The target was the chi subunit of DNA polymerase III from Rhodobacterales, an accessory component of the bacterial replication machinery. The site lay along a loop bearing both acidic and hydrophobic side chains, together with the helices around it, and the binder was a 70-residue minibinder.

Target sequence: MDILFYRLTSSSLEATVTTFAERTLQRGGRMIVRGTGAARLDQLDAHLWAYRDDSFLPHGRDGTHDAEQPVLLTTKAGRPNAAGTVLLVDGARFEADGIDELDRLALIFDGHDAEATQAAREDWKKVTETGQTAVFWAEEDGRWVEKARSG

Starting binder sequence: RSKKEILEEILEILAEVMRKLGFSEEEVKEFIKKFRKSAISIEKFLYEYAKNIEIATLKKLKELLRRYQE

Backbone model:
Amino acid sequence: MDILFYRLTSSSLEATVTTFAERTLQRGGRMIVRGTGAARLDQLDAHLWAYRDDSFLPHGRDGTHDAEQPVLLTTKAGRPNAAGTVLLVDGARFEADGIDELDRLALIFDGHDAEATQAAREDWKKVTETGQTAVFWAEEDGRWVEKARSG
Amino acid sequence: RSKKEILEEILEILAEVMRKLGFSEEEVKEFIKKFRKSAISIEKFLYEYAKNIEIATLKKLKELLRRYQE
């Protein structure tokens, strides 16, 4: 499985997460958005409630109904909703445990944040050291473009 | 405002939405019973039927559901 690294420069995290969530639900899958801070996840949650007037994207913050959420926003480890897709956001780090149970793993980081970029470089190295292929995506002219692969 | 009061308002709106969509009274009763037991069933209904619901009504349902889940 390729491990995807998305460097945000012009797109927002909110728009990027929304696109991943829509595509995952369209395929009948489930998703986790794993971050590090409750405040940032609350911002993402607010966006998912409001981003489109004529649709609803089923989602929720972690709490008492985690196993039933199609898109679960959490700071906690694990996959209580049995998600096949995991997005690592807000400085959440790559961990090799359980990746063979996933269909997709993407790390999304702020390209304007030096600390986030350094953490992504460290995780890229960790991915390759575990024998996985890392794939780097960056924005060009409003489009996501594959820029590099490990190996 | 209590979570029970918010849920009852959601269910009243959903029942009317379902009647406008052509559901029978028997179907409305069955779905309302399911919705009372699971907020996820409400989310699934909204995901499936959002494009058939008036925009103002859908926005109100989303606002209430967000408050219900806080």

On the target, the loop supplied Arg52, Asp53, Asp54, Ser55, Phe56, Pro58 and His59, while nearby helices contributed residues including Leu25, Ala46, Trp49 and Glu68. The binder faced this surface with its third and fourth helices. Each mutant was made from, and compared with, the best design up to that point, here called the parent sequence. All structures and binding outcomes came from prediction, and none was measured.

The mutation L46I, in helix 3, came out far behind the starting design in the prediction. The binder's Leu46 had rested against Phe56 of the target, and isoleucine did the same, so the contacts did not explain the difference. Branching at the beta carbon may have suited the helix or the aromatic ring less well.

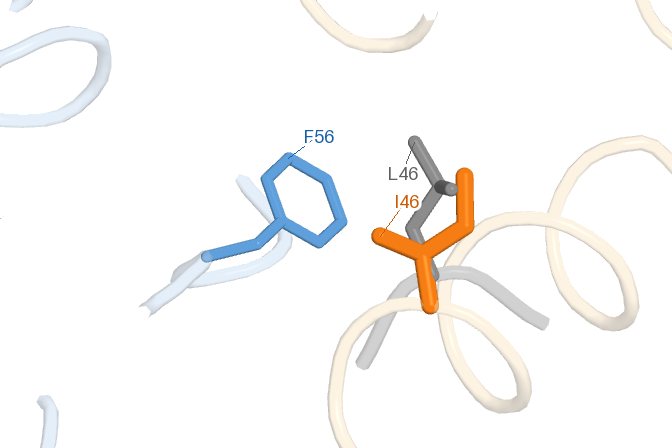
L46I beside target Phe56, with the old side chain in gray, the new one in orange and the target residue in blue. Only one of the repeated predictions is pictured each time, with dashes for its possible hydrogen bonds; some don't hold up in repeat predictions, and the text doesn't count them.

In helix 4, K62R was predicted to bind much worse. The binder's Lys62 had donated hydrogen bonds to the backbone of target Trp49, Arg52 and Ser55 while lying against Trp49 and Phe56. Arginine kept these interactions and added a backbone hydrogen bond and a salt bridge with target Asp53. Elsewhere, however, binder Tyr47 lost target Phe56, and binder Lys44 came close to the like charge of target Arg30. The loop's carbonyls may have accommodated a compact ammonium group more easily than a broad guanidinium.

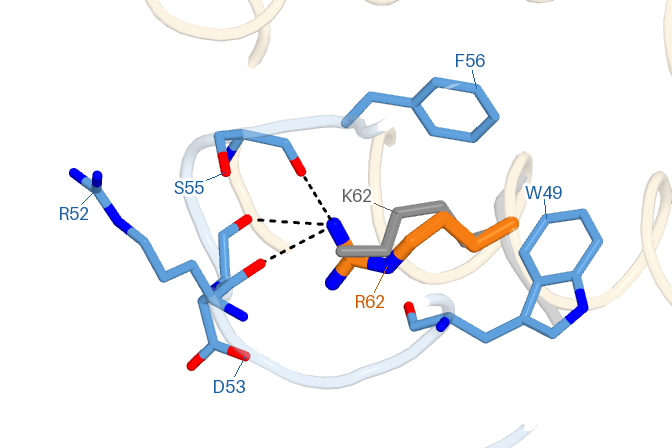
K62R with target Trp49, Arg52, Asp53, Ser55 and Phe56.

With R66F, near the end of helix 4, the modelled interface deteriorated sharply. The arginine had lain across target Ala46 and Trp49, whereas phenylalanine reached only Trp49. A rigid ring perhaps followed this surface less well than an aliphatic chain.

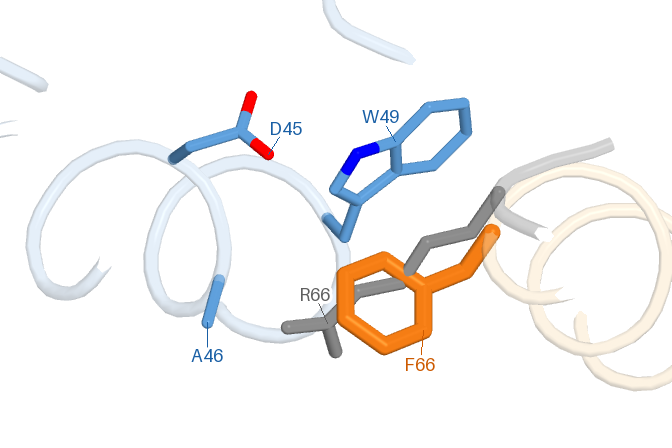
R66F with target Asp45, Ala46 and Trp49.

Tyrosine at the same position, R66Y, was also far inferior by the score. It touched both Ala46 and Trp49 of the target, as arginine had, so a lost alanine contact could not account for both aromatic mutants.

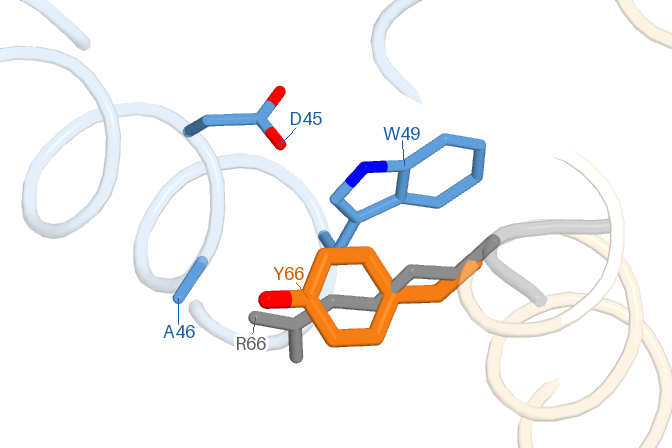
R66Y with target Asp45, Ala46 and Trp49.

The charge reversal E43R, in helix 3, came out behind in the prediction. Glutamate had leaned on target Phe56, which arginine left in order to meet Trp49 and His59 and hydrogen-bond to the His59 backbone. Binder Ile40 and Lys44 gained contact with target Pro58, but binder Ala50 and Leu58 parted from target Ser55. The new contacts apparently did not repay those surrendered along the loop.

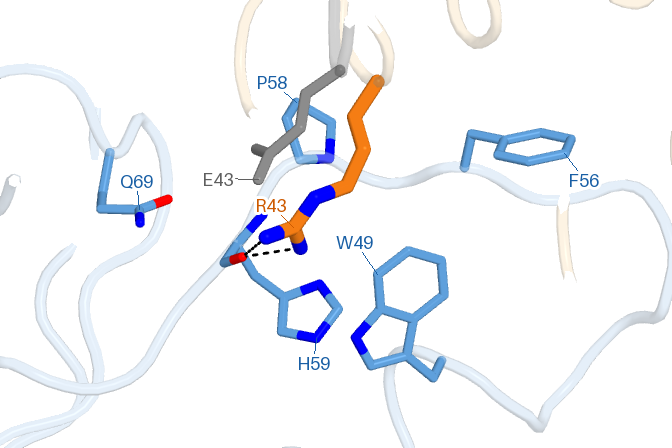
E43R with target Trp49, Phe56, Pro58, His59 and Gln69.

The helix 4 mutant K59N was predicted to bind far worse. Lysine had extended along target Asp53, which the shorter, neutral asparagine scarcely reached. Binder Lys62 also lost its packing and backbone hydrogen bond with target Trp49, suggesting that Lys59 helped to seat its neighbour one helical turn away.

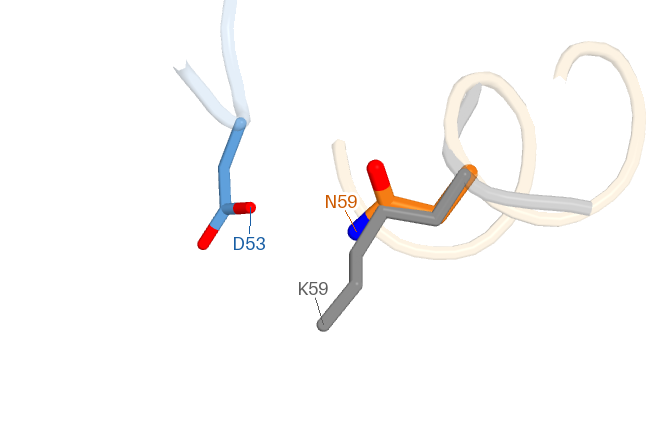
K59N beside target Asp53.

R66H was inferior by the score, though less severely than the larger aromatic residues. Like phenylalanine, histidine retained target Trp49 and lost Ala46, in keeping with a poor fit for rings here. The starting design remained the parent sequence.

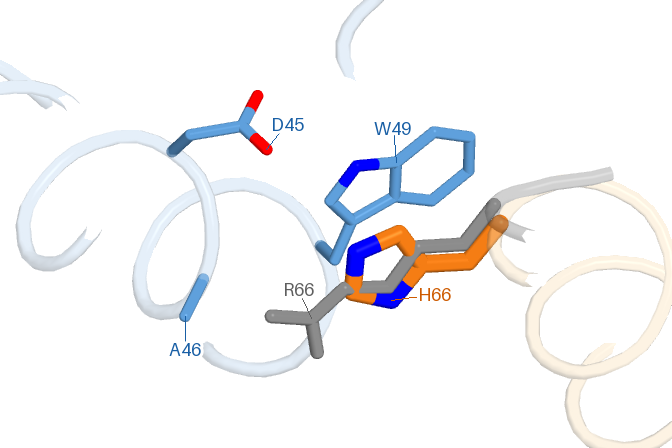
R66H with target Asp45, Ala46 and Trp49.

With E43Q, the modelled interface improved. Glutamine preserved the contact with target Phe56, added one with Pro58 and formed a hydrogen bond to the backbone of His59. An amide is about the size of a carboxylate but can donate hydrogen bonds, and it brings no negative charge to an acidic site. Arginine had also reached His59, so glutamine's advantage probably lay in doing so without abandoning Phe56. This mutant became the parent sequence.

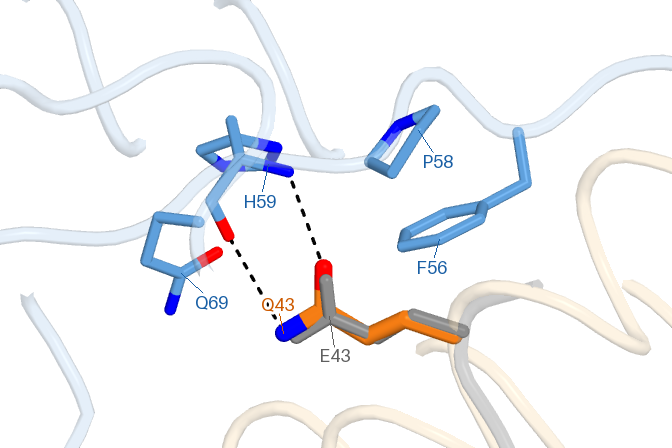
E43Q with target Phe56, Pro58, His59 and Gln69.

On that background, I55V in helix 4 came out about level in the prediction. Isoleucine had touched target Asp54, and the smaller valine touched both Asp53 and Asp54. The extra carbon seemed to matter little, and Ile55 was retained in the binder.

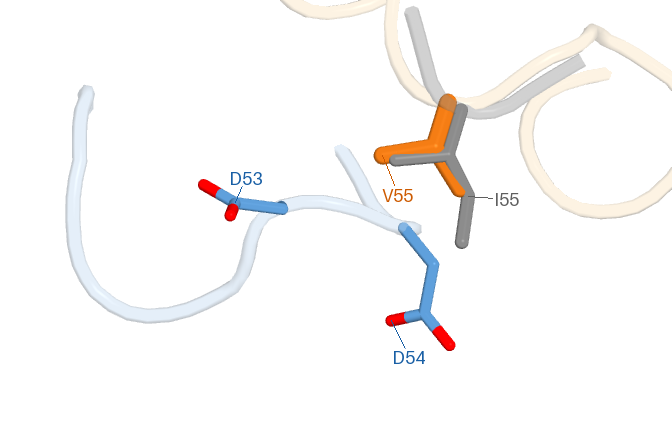
I55V with target Asp53 and Asp54.

R66F, now combined with E43Q, was again predicted to bind much worse. The ring once more met target Trp49 without Ala46, and the salt bridge from binder Lys51 to target Asp54 disappeared. New contacts from binder Ile55 to target Asp53 and from binder Gln69 to target Trp49 evidently did not compensate.

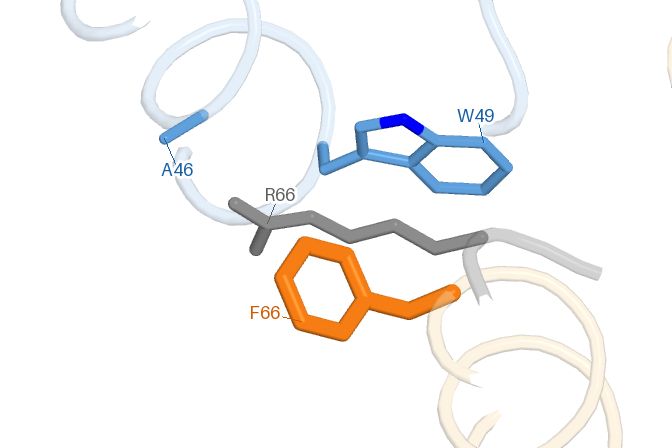
R66F on the E43Q background, with target Ala46 and Trp49.

Y47P, within helix 3, fell far behind the parent sequence in the prediction. Tyrosine had spanned target Leu25, Phe56 and Pro58, and proline could not reach Leu25. Proline also lacks the backbone amide hydrogen that a helix normally uses, so the penalty may have reflected strain in the binder as much as lost surface.

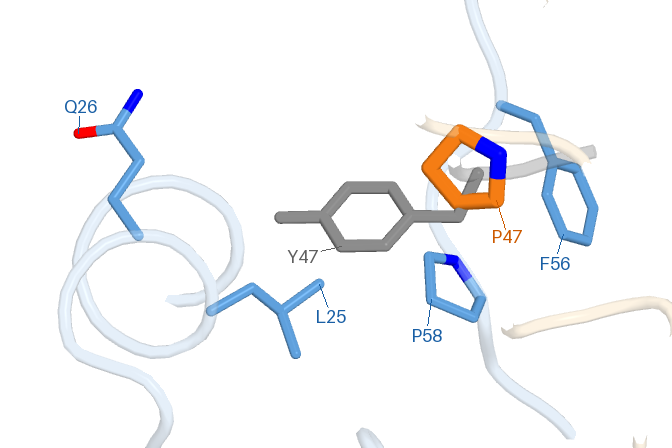
Y47P with target Leu25, Gln26, Phe56 and Pro58.

The mutant R66I was roughly equal to the parent sequence by the score and was not carried forward. Isoleucine kept target Trp49 but not Ala46, and the binder shifted on the site. Its Ser38 gained a hydrogen bond to target Glu68 and its Ile40 moved from target His65 to Pro58 and Pro70, while its Gln43 lost target Phe56 and the bond to His59. Neither a positive charge at position 66 nor the alanine contact therefore appeared essential, although the altered pose complicated the comparison.

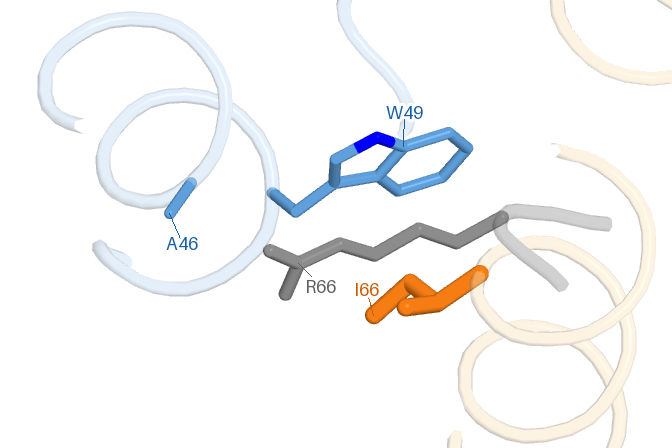
R66I with target Ala46 and Trp49.

When L58T was introduced into helix 4, the modelled interface deteriorated greatly. Leucine had covered target Asp54 and Ser55, whereas threonine touched Phe56 instead, and binder Lys51 lost its salt bridge to Asp54. A short, polar side chain probably could not fill the space that leucine occupied against the loop.

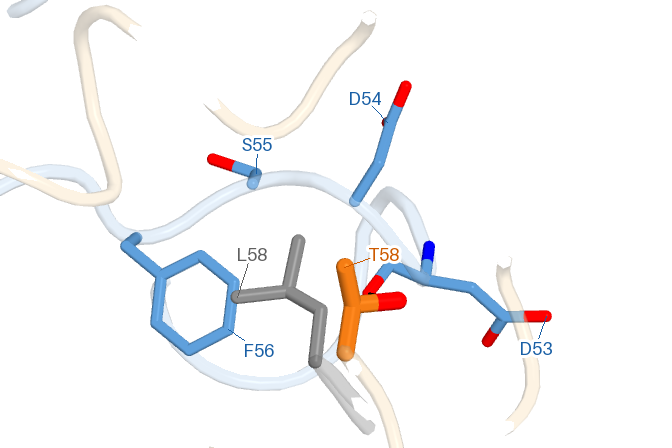
L58T with target Asp53, Asp54, Ser55 and Phe56.

Repeated in the presence of E43Q, K59N was far inferior by the score. Asparagine again only grazed target Asp53, and binder Lys62 again lost its hydrogen bond to the backbone of target Trp49. The recurrence strengthened the inference that the two lysines acted together.

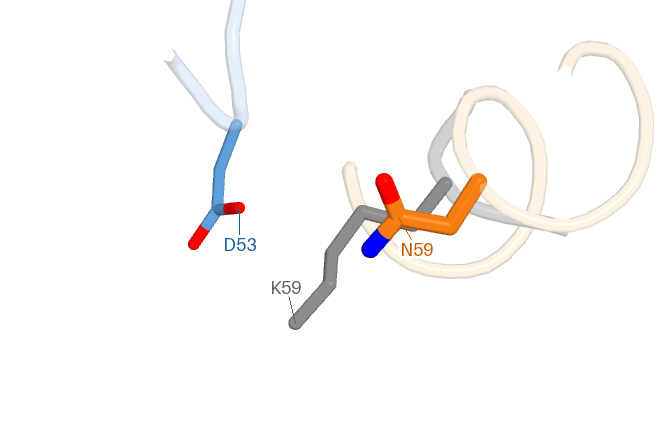
K59N on the E43Q background, beside target Asp53.

K62R, made on this same parent sequence, came out far behind in the prediction. Arginine added a hydrogen bond to the backbone of target Asp53, this time without a salt bridge. Meanwhile binder Lys59 lost contact with that aspartate, and binder Lys51 lost its pairing with target Asp54. On both backgrounds, the larger side chain seemed to gain bonds at the expense of the surrounding interface.

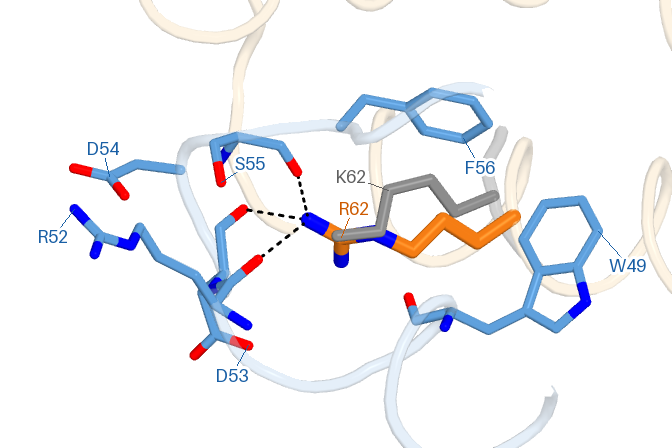
K62R on the E43Q background, with target Trp49 and Arg52 through Phe56.

The truncation L58A was predicted to bind much worse. Alanine touched target Asp54 and Phe56 but no longer Ser55. In the adjacent helix, binder Gln43 turned to target Trp49, giving up Phe56 and its hydrogen bond to His59. Taken with the threonine mutant, this pointed to lost bulk at position 58, more than added polarity, as the likely problem.

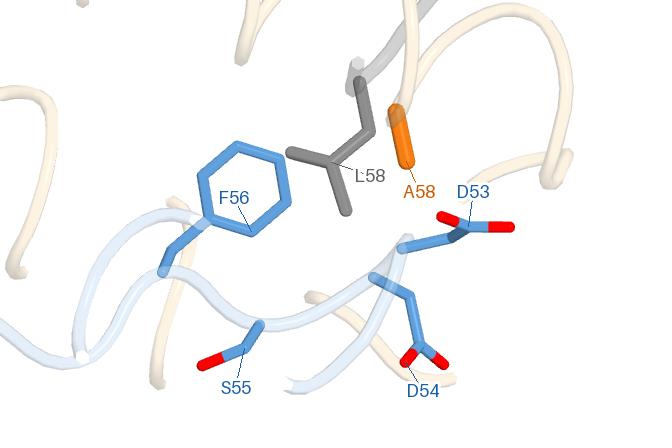
L58A with target Asp53, Asp54, Ser55 and Phe56.

Reversing a charge with K59E made the modelled interface deteriorate markedly. A carboxylate now stood near target Asp53, where lysine had offered a complementary charge. The binder shifted, plausibly through repulsion, so that its Ile40 exchanged target His65 and Gln69 for Pro58 and Pro70, and its Gln43 left target Phe56.

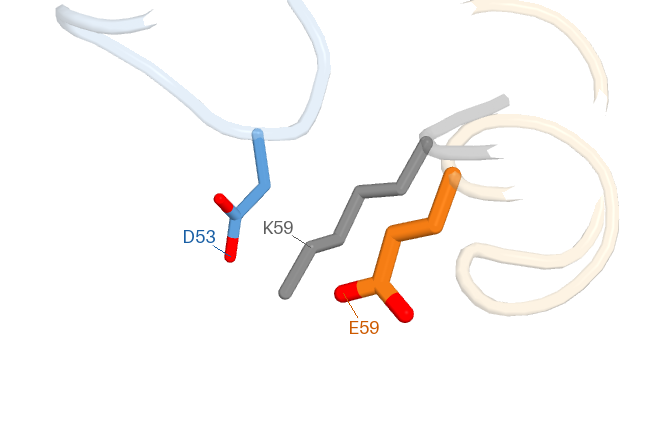
K59E beside target Asp53.

K44L, in helix 3, came out ahead in the prediction. Lysine had made no consistent contact with the target, whereas leucine settled against Pro58, and binder Ser38 gained a hydrogen bond to target Glu68. A nonpolar side chain is a natural partner for a proline ring. The mutation also removed a positive charge that had approached target Arg30 in several earlier mutants, although these possible benefits could not be separated. K44L joined E43Q in the parent sequence.

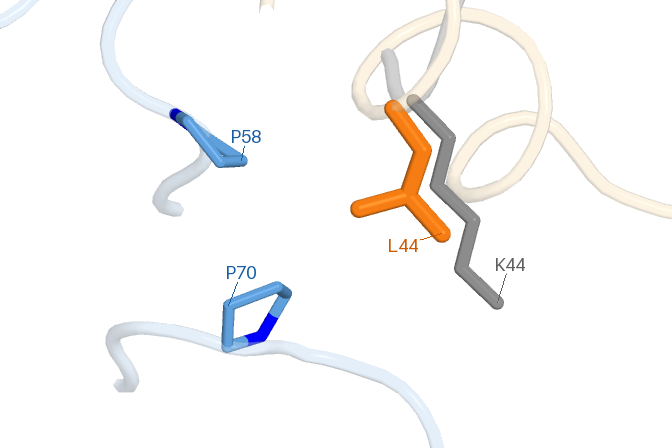
K44L with target Pro58 and Pro70.

The mutant I40Q, near the start of helix 3, was predicted to bind worse than this double mutant. Isoleucine had lain against target His65 and Glu68, and glutamine kept only Glu68. Binder Gln43 gained a hydrogen bond to target Gln69, but the bond from binder Ser38 to Glu68 was lost, as was the contact of binder Ile55 with target Asp54. A hydrophobic residue may have held this edge of the interface in better register, and Ile40 was kept.

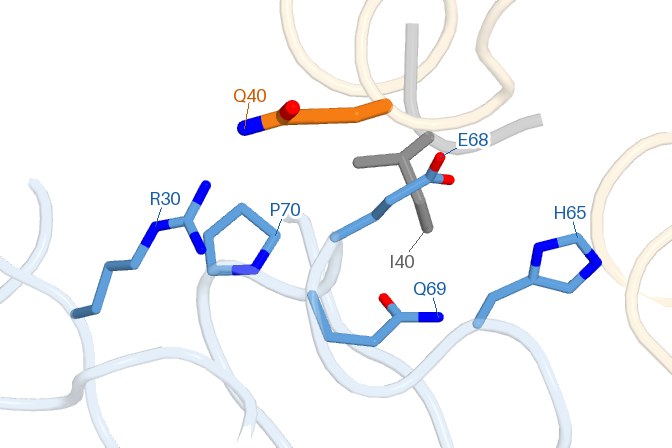
I40Q with target Arg30, His65, Glu68, Gln69 and Pro70.

The best design overall thus carried E43Q and K44L. It was predicted to bind far better than the starting design, and its interface was modelled with confidence.

Final binder sequence: RSKKEILEEILEILAEVMRKLGFSEEEVKEFIKKFRKSAISIQLFLYEYAKNIEIATLKKLKELLRRYQE

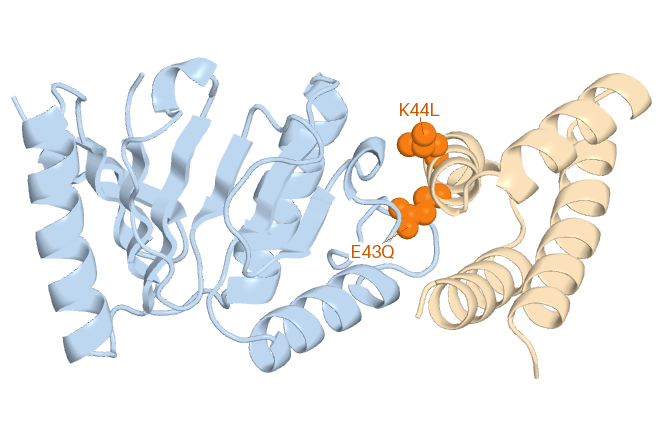
The final complex, with the target in pale blue, the binder in pale orange and the side chains changed by E43Q and K44L as orange spheres.

Taken together, the predictions favored a binder whose fourth helix closely complemented the target's acidic loop. This meant lysine at position 62 to bond with the backbone of Trp49, Arg52 and Ser55, lysine at 59 beside Asp53, and the bulk of leucine at 58 over Asp54 and Ser55. Position 55 accepted isoleucine or valine, and position 66, against target Trp49, accepted arginine or, with a shifted pose, isoleucine. On the third helix, the predictions favored uncharged side chains at the positions tested: glutamine at 43 to reach the target's His59 backbone while staying on Phe56, leucine at 44 on Pro58, leucine at 46 on Phe56, tyrosine at 47 across Leu25 and Pro58, and isoleucine at 40 against His65 and Glu68.

They disfavored arginine at binder positions 43 and 62, aromatic rings at 66, small residues at 58, asparagine or glutamate at 59, glutamine at 40, isoleucine at 46 and proline at 47. Neither a conservative substitution nor an added hydrogen bond ensured a better modelled interface. The predicted gains came from extending contact around target Pro58 and His59 while leaving the binder's Leu58, Lys59 and Lys62 in place on the loop.